# Worked Example: Editing a Nanobody Against the Toxin RelE

The target is RelE, an addiction module toxin from Bacteroidia.

Target sequence: MRIISKKALQDFYSQYPDSKIPLENWYRIVKKEQWTCFTDIKKTFNTVDNVGNKRYIFNIKGNDYRIVTIIQFTI

Starting nanobody, numbered sequentially along the chain: QVQLVESGGGLVQAGGSLRLSCAASGFTQRVWRMEWYRQAPGKEREGVSSVLDDGHGTRYADSVKGRFTISRDNAKNTVYLQMNSLKPEDTAVYYCNVDAFLSRYFLKNYWGQGTQVTVSA

Backbone model:
Amino acid sequence: MRIISKKALQDFYSQYPDSKIPLENWYRIVKKEQWTCFTDIKKTFNTVDNVGNKRYIFNIKGNDYRIVTIIQFTI
Amino acid sequence: QVQLVESGGGLVQAGGSLRLSCAASGFTQRVWRMEWYRQAPGKEREGVSSVLDDGHGTRYADSVKGRFTISRDNAKNTVYLQMNSLKPEDTAVYYCNVDAFLSRYFLKNYWGQGTQVTVSA
């Protein structure tokens, strides 16, 4: 699935280098996924948070950083 | 430079009320999510309530629903917890926690030092 651009990740970890490896790992996993519901996401990332309005929060490098995403599931 | 300062804790009798405040200062970026956690002696830290900057996603732990109300003043970067009908089991250190944007998609999380709430029988 494509949730956030590679450029957006690259722009972030150019400023926060300790996030590079965790973000690249996160991106690689997400790119291969075909999530259909929140439960699917939680199986892949057990700490993901559903905050409503199609927004999902992922933890990066433990609790150091978080990503706010918008995910629309297809029927 | 970033600071979270909790206030409003103290000793109160069961059935009483307290209002906690947490002022978030030193943030140059938008504070997105403001939360309250608590930790009672001998227990793990637990989430109490949360609120987003747009008013969506207000949440409460089941143990406090109907008794506690979270609110925030975005102009002051301050979150409040109105705690009514307090019980001895609400005795804990209450912690402020915020998520603030570092950039468009990325957040950093911050903790306050906590304020003690003691509810006597």

The structures and the binding outcomes below were all computed by a structure prediction model; none was measured.

## Round 1: D54L/L102V/S103T/L107F

With D54L/L102V/S103T/L107F in place, predicted binding fell sharply, so the starting design remained the current lead. In that design, D54 in CDR2 formed a salt bridge with target R55. The other three positions lie in CDR3. L102 packed against target F12, Y16 and Y65, S103 only grazed F12, and L107 paired backbone to backbone with R66 while its side chain lay on R66 and V68. The model found no reliable placement for the variant, so its new contacts cannot be read. Replacing D54 with leucine removed a charge that had faced an arginine, which may have hurt, but four edits came together and none can be singled out.

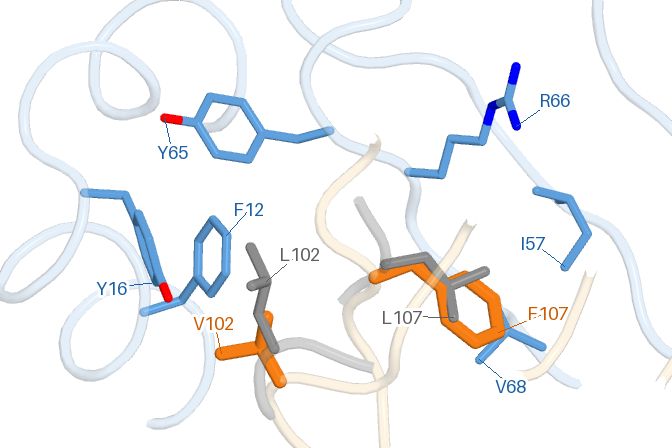
Close-up of L107F and L102V, with the old side chains in gray, the new ones in orange and target residues F12, Y16, I57, Y65, R66 and V68 in blue. The close-ups each come from a single predicted structure, whose polar contacts are dashed; the text counts only contacts that most of the models share.

## Round 2: L52M/L102T/F106L/N109A

The L52M/L102T/F106L/N109A substitution was predicted to reduce affinity for the target, and the starting design stayed in the lead. In CDR2, M52 packed on target V51, where L52 had made only slight contact with V51 and R55. In CDR3, T102 kept target F12 and Y16 but lost Y65. L106 kept L9, F12 and I67 but lost L23, which F106 had also covered. A109 gave up N109's packing on R66 for packing and a backbone hydrogen bond at D64. New contacts from E35 and N97 to target R66 did not offset the change. A likely reason is that the hydrophobic patch was less well filled by the smaller side chains at 102 and 106, though the edits were not tested apart.

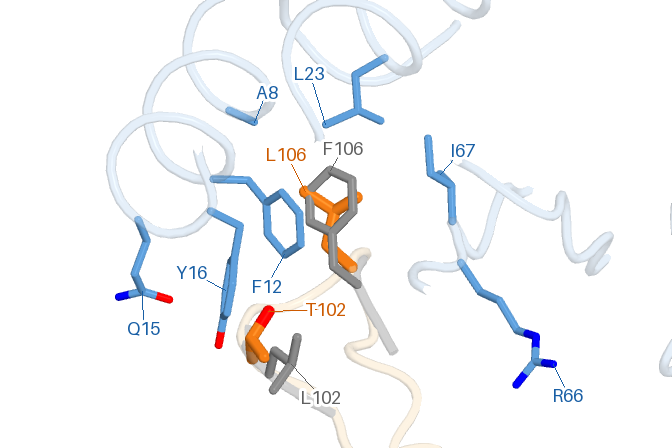
Close-up of F106L and L102T, with target residues A8, F12, Q15, Y16, L23, R66 and I67.

## Round 3: K108Y

The predicted interface for K108Y against the target was likely better than that of the current lead, and K108Y was carried forward. K108, late in CDR3, had made only marginal contact with target D64. Y108 packed on both D64 and Y65, and the neighboring N109 gained a backbone hydrogen bond with D64. Because this was a single edit, the predicted gain belongs to it. The probable reason is that an aromatic ring offers more surface to target Y65 than a flexible lysine chain does.

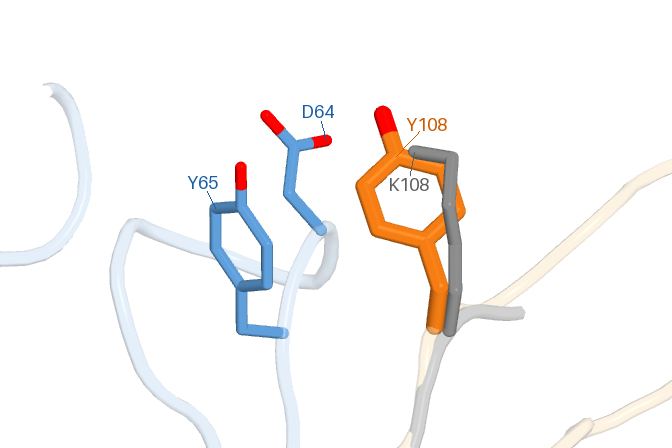
Close-up of K108Y, with target residues D64 and Y65.

## Round 4: L52V/Y105M/Y108N/N109Y

With L52V/Y105M/Y108N/N109Y in place, predicted binding dropped by a large margin, and the lead with Y108 was kept. Before the edits, L52 touched target V51 lightly. Y105 packed on I4 and A8 and shared a backbone hydrogen bond with V68. Y108 lay on D64 and Y65, and N109 packed on R66 while its backbone bonded to D64. No dependable pose emerged for the variant, so the fate of these contacts is unknown. Y108N removed the aromatic ring introduced in round 3, which may be part of the explanation, but the other three edits could be equally responsible.

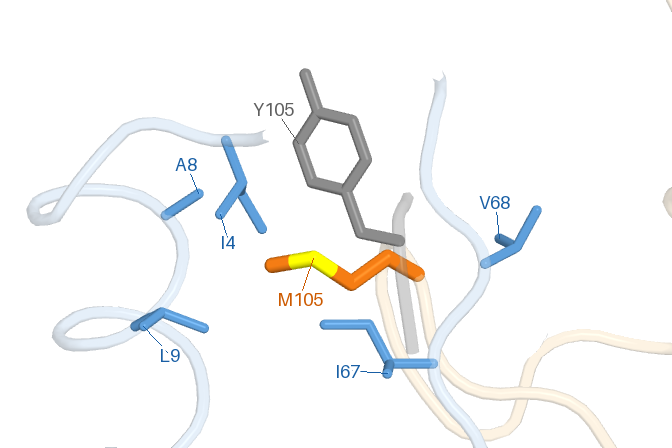
Close-up of Y105M, with target residues I4, A8, L9, I67 and V68.

## Round 5: F106D

The F106D substitution was predicted to reduce affinity for the target severely, and the current lead did not change. F106 sits in CDR3, where its ring packed against target L9, F12, L23 and I67, a wholly hydrophobic group. With aspartate there, the model no longer placed the binder with confidence. The inference is simple: a negative charge is poorly suited to a greasy pocket that offers it no partner. As the only edit, F106D accounts for the whole predicted loss.

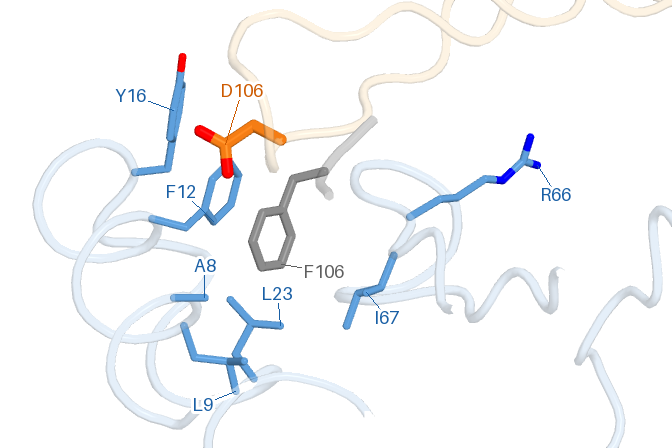
Close-up of F106D, with the variant laid onto the earlier design's pose and target residues A8, L9, F12, Y16, L23, R66 and I67.

## Round 6: S50W

The predicted interface for S50W against the target was likely better than the current lead's, and W50 joined Y108 in the new lead. S50, in CDR2, had made no lasting contact with the target. W50 packed on target V51, and E35 in CDR1 now formed a salt bridge with target R66. The large, mostly hydrophobic tryptophan probably covered a part of the target strand that serine was too small to reach.

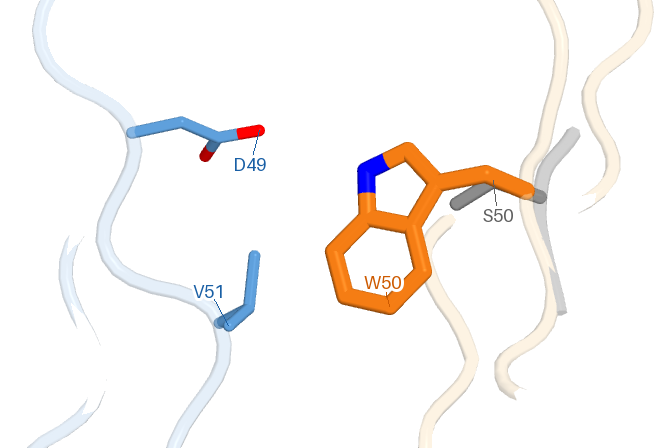
Close-up of S50W, with target residues D49 and V51.

## Round 7: N97R/L102A/F106D/N109Q

With N97R/L102A/F106D/N109Q in place, predicted binding fell a long way, and the lead carrying W50 and Y108 was retained. All four positions are in CDR3. N97 had brushed target R66, L102 had packed on F12, Y16 and Y65, F106 had filled the pocket of L9, F12, L23 and I67, and N109 had packed on R66 with a backbone hydrogen bond to D64. The variant gave no trustworthy pose. F106D had already failed on its own in round 5, so it was probably enough to cause this result. The round therefore says little about the other three edits.

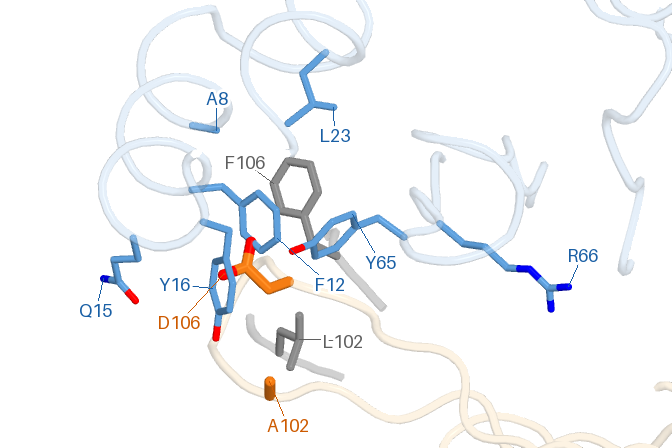
Close-up of F106D and L102A, with the variant laid onto the earlier design's pose and target residues A8, F12, Q15, Y16, L23, Y65 and R66.

## Round 8: N97Q/A100V/S103T/N109Q

The N97Q/A100V/S103T/N109Q substitution was predicted to enhance affinity for the target by a large margin, and all four edits entered the lead. Q97 formed a hydrogen bond with target R66, where N97 had made only slight contact. T103 packed on F12, which S103 had merely grazed. Q109 kept its backbone hydrogen bond with D64, and its side chain added a hydrogen bond to the backbone of G62 and packing on N63 and D64 as well as R66. V100, like A100, had no steady contact. Elsewhere, Y37 bonded to target R66, and W50 bonded to and packed on D49. The longer glutamine side chains may have reached polar partners that asparagine could not, but the credit is shared among four edits.

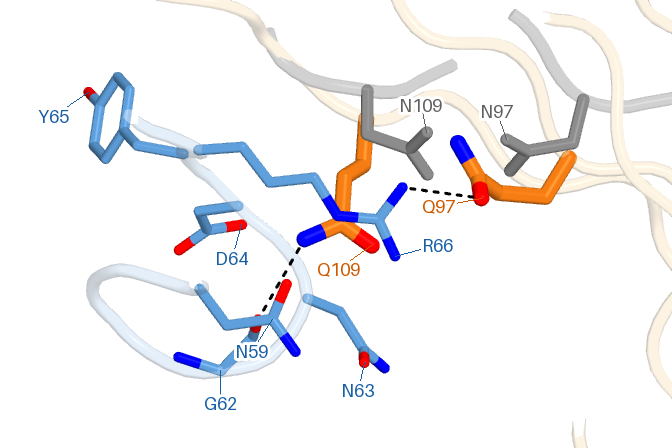
Close-up of N109Q and N97Q, with target residues N59, G62, N63, D64, Y65 and R66.

## Round 9: T103S

The predicted interface for T103S against the target was likely equal to that of the current lead, which kept T103. T103, in CDR3, had packed on target F12, and S103 made only a passing contact there. W50 also lost its packing on D49. Threonine's extra methyl group apparently mattered little, which suggests that S103T was not the main source of the gain in round 8.

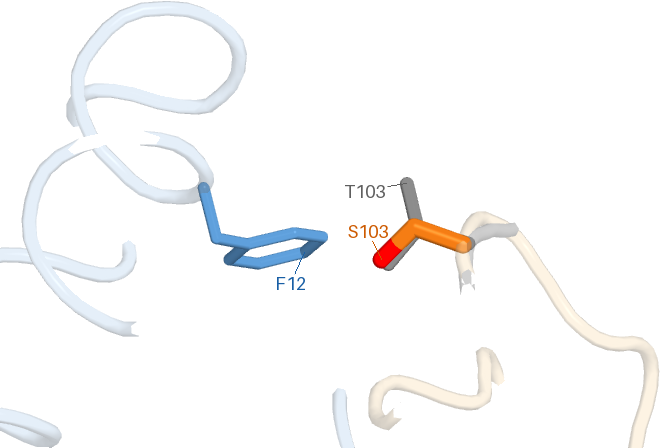
Close-up of T103S, with target residue F12.

## Round 10: F106W

With F106W in place, predicted binding fell steeply, and F106 stayed in the lead. W106 still packed on the same four target residues as F106: L9, F12, L23 and I67. The changes lay around it. T103 lost its packing on F12, Y108 its hydrogen bond to D64, and Q109 its hydrogen bond to the backbone of G62, while L107 gained contact with I57. Tryptophan's greater bulk may have shifted the neighboring parts of the loop, though the contacts alone do not prove it.

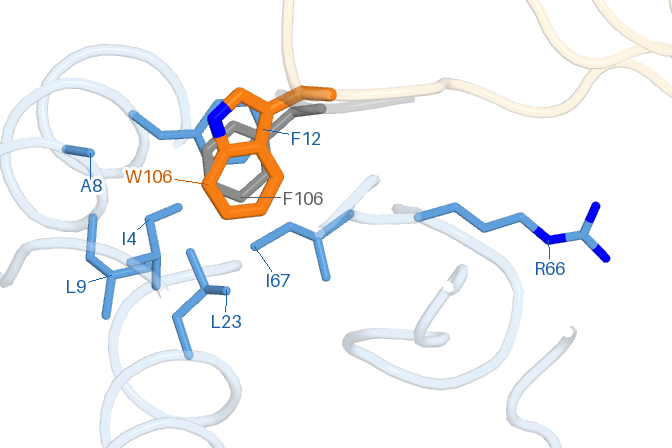
Close-up of F106W, with target residues I4, A8, L9, F12, L23, R66 and I67.

## Round 11: F106L

The F106L substitution was predicted to reduce affinity for the target greatly, leaving the lead unchanged. L106 kept target F12 and L23 and touched Y16 and Y65, but it lost the packing on L9 and I67 that F106 had provided. L102 no longer packed on F12, W50 no longer packed on D49, and Y105 moved onto F12. Leucine is hydrophobic, so polarity was not the problem. More likely, it was too small to fill the space taken by the phenylalanine ring.

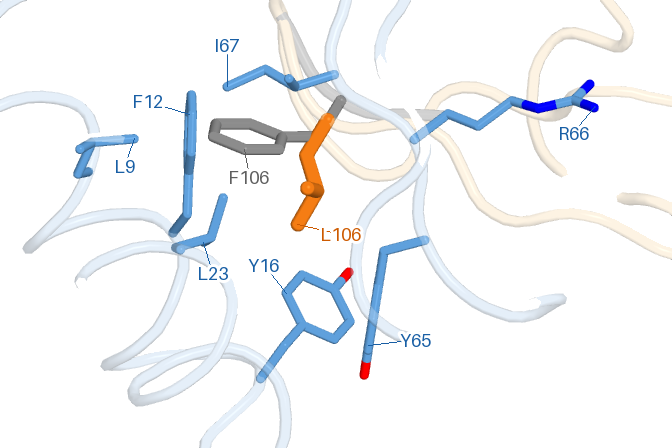
Close-up of F106L, with target residues L9, F12, Y16, L23, Y65, R66 and I67.

## Round 12: L52Q/L102M/F106Y/Y108H

The predicted interface for L52Q/L102M/F106Y/Y108H against the target was likely far worse than that of the current lead, which was kept. In the lead, L52 touched target V51 and R55 lightly, L102 packed on F12, Y16 and Y65, F106 filled its hydrophobic pocket, and Y108 packed on D64 and Y65 with a hydrogen bond to D64. The variant could not be placed reliably. F106Y put a polar hydroxyl group on a ring surrounded by hydrophobic residues, a plausible cause, but the other edits could have contributed.

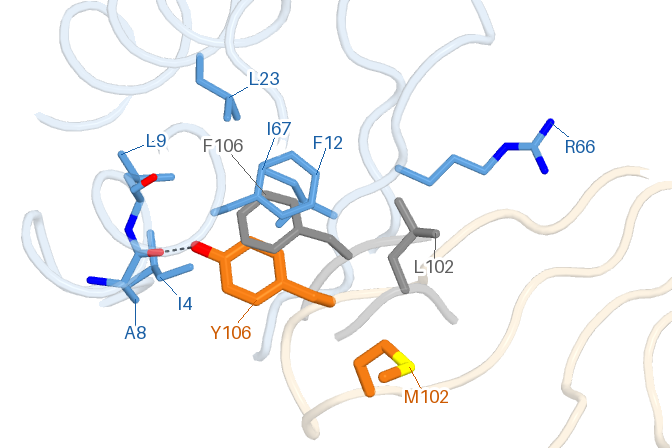
Close-up of F106Y and L102M, with target residues I4, A8, L9, F12, L23, R66 and I67.

## Round 13: Q109N

With Q109N in place, predicted binding fell heavily, and the lead kept Q109. The backbone hydrogen bond with target D64 survived. The side chain, however, now bonded to the backbone of N63 instead of G62, and it lost its packing on D64 and R66. Y108 lost its hydrogen bond to D64, and W111 its packing on N63. Asparagine has the same amide group on a shorter chain, so length is the likely issue. The result also suggests that N109Q supplied an important part of the gain in round 8.

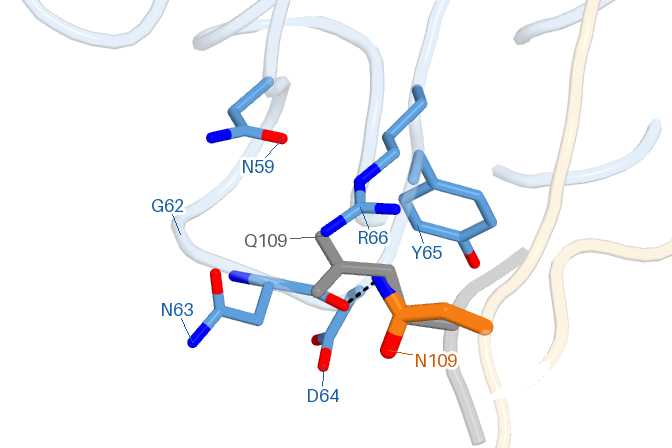
Close-up of Q109N, with target residues N59, G62, N63, D64, Y65 and R66.

## Round 14: L107G

The L107G substitution was predicted to reduce affinity for the target strongly, and L107 was retained. G107 kept the backbone hydrogen bond with target R66, but the packing on R66 and V68 disappeared with the side chain. Q109 exchanged its bond to the backbone of G62 for one to R66, and W50 lost its packing on D49. The backbone pairing was evidently not enough by itself, probably because the leucine had covered hydrophobic surface.

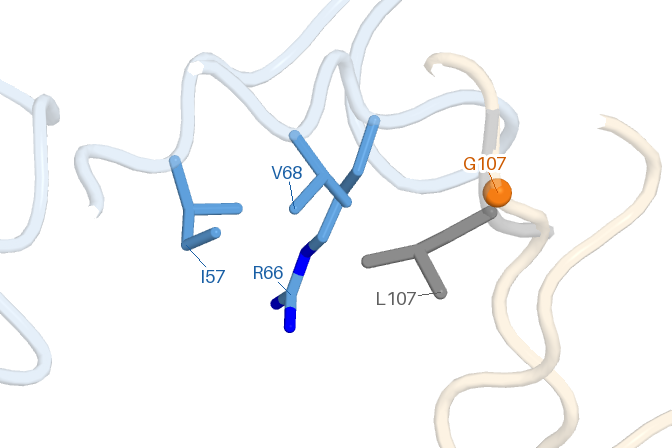
Close-up of L107G, with target residues I57, R66 and V68.

## Round 15: D99L

The predicted interface for D99L against the target was likely much worse than the current lead's, so D99 stayed. D99, in CDR3, had packed on target R66 and formed a salt bridge with it. Leucine cannot form that bridge, and the model no longer found a confident pose. Loss of the negative charge opposite R66 is the natural inference.

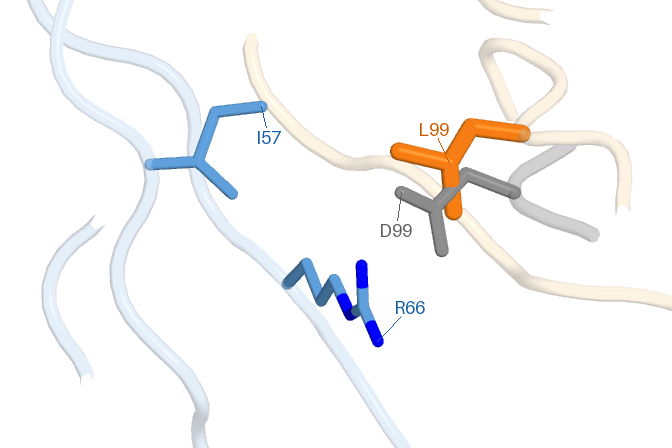
Close-up of D99L, with target residues I57 and R66.

## Round 16: D99E

With D99E in place, predicted binding again dropped by a wide margin, and the lead was unchanged. E99 kept both the salt bridge and the packing on target R66. What disappeared was nearby: Y37's hydrogen bond to R66, and W50's hydrogen bond to and packing on D49. Glutamate carries the same charge on a longer chain, so the extra length may have disturbed the surroundings. Charge alone did not satisfy this position.

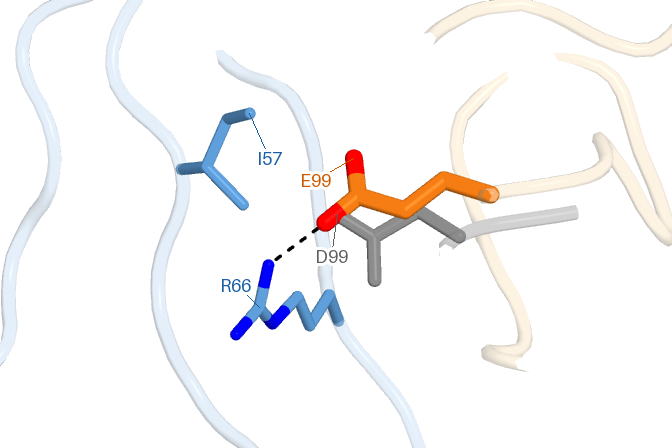
Close-up of D99E, with target residues I57 and R66.

## Round 17: Q109T

The Q109T substitution was predicted to reduce affinity for the target markedly, and Q109 remained. T109 kept the backbone hydrogen bond with target D64 and packed on N63 and R66. Its side chain bonded to the backbone of N63 rather than G62, its packing on D64 was lost, and so was Y108's hydrogen bond to D64. As with asparagine, the shorter side chain probably could not match glutamine's reach.

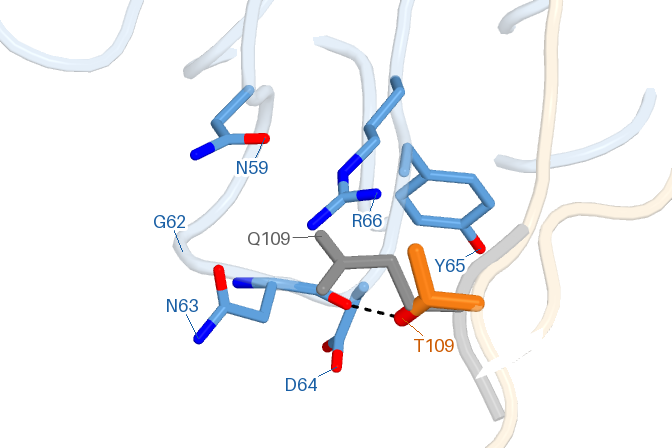
Close-up of Q109T, with target residues N59, G62, N63, D64, Y65 and R66.

## Round 18: W50Y/L102I/Y108K/Q109S

The predicted interface for W50Y/L102I/Y108K/Q109S against the target was likely far worse than that of the current lead, which stood. Y50 reproduced W50's contacts with target D49 and V51. I102 lost Y65. K108 packed on Y16 and Y65 but lost both its contacts with D64. S109 kept the backbone hydrogen bond and some packing at D64, but lost its contacts with G62, N63 and R66. The short serine at 109 is a reasonable suspect given rounds 13 and 17, though the edits were not separated.

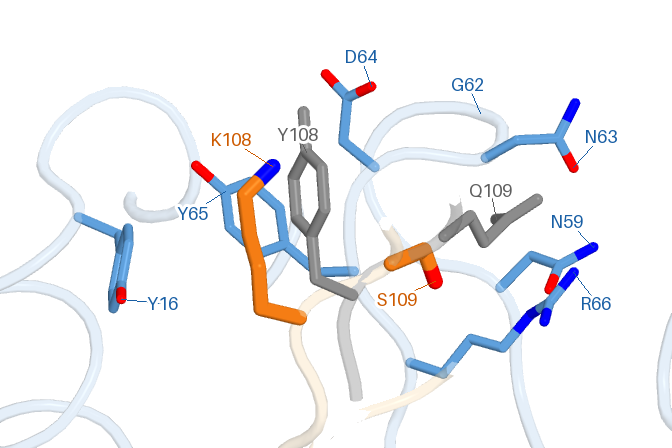
Close-up of Q109S and Y108K, with target residues Y16, N59, G62, N63, D64, Y65 and R66.

## The final design

The best design was the one from round 8. It differs from the start by S50W, N97Q, A100V, S103T, K108Y and N109Q, and it was predicted to bind far better than the start.

Final nanobody sequence: QVQLVESGGGLVQAGGSLRLSCAASGFTQRVWRMEWYRQAPGKEREGVSWVLDDGHGTRYADSVKGRFTISRDNAKNTVYLQMNSLKPEDTAVYYCQVDVFLTRYFLYQYWGQGTQVTVSA

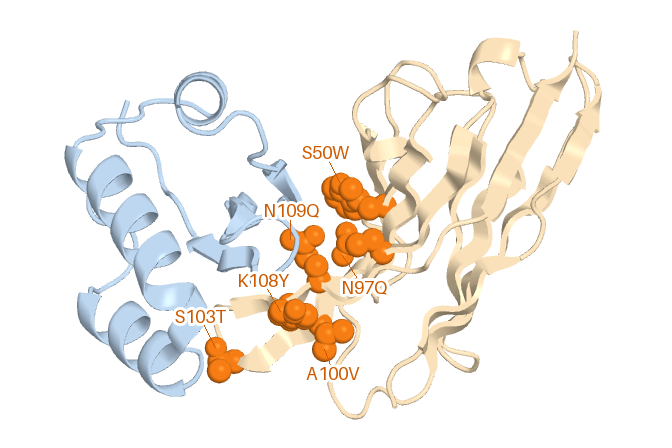
The whole final complex, with the target in pale blue, the binder in pale orange and the side chains that differ from the start shown as orange spheres.

## What this target wants from a binder

The predictions favor a CDR3 anchored by phenylalanine at 106, in the pocket formed by target L9, F12, L23 and I67. Aspartate, tryptophan and leucine each failed there alone, so the position seems to want an aromatic ring of that size and no charge. Next to it, L107 should keep a hydrophobic side chain over target R66 and V68, since glycine's backbone bond was not enough. L102 covers F12, Y16 and Y65, but its replacements were tried only in groups, so its importance is less certain.

Target R66 calls for a negative charge of the right length: aspartate at 99 was favored over both leucine and glutamate. At 109, glutamine was favored over asparagine and threonine, apparently for its reach along the G62 to D64 loop. Tyrosine at 108 was favored over lysine beside D64 and Y65, and tryptophan at 50 over serine near D49 and V51. Whether tyrosine would serve at 50 remains open. Glutamine at 97 bonds to R66, but its share of the gain was never isolated, and serine or threonine at 103 appears to make little difference.

R33 and R59 form salt bridges with target D49 and were never varied, so keeping them is a cautious choice based on contacts alone. What the predictions advise against is charge in the 106 pocket, shortened side chains at 107 and 109, and the assumption that a preserved contact means preserved binding: F106W and D99E kept their main contacts and were still predicted to bind far worse.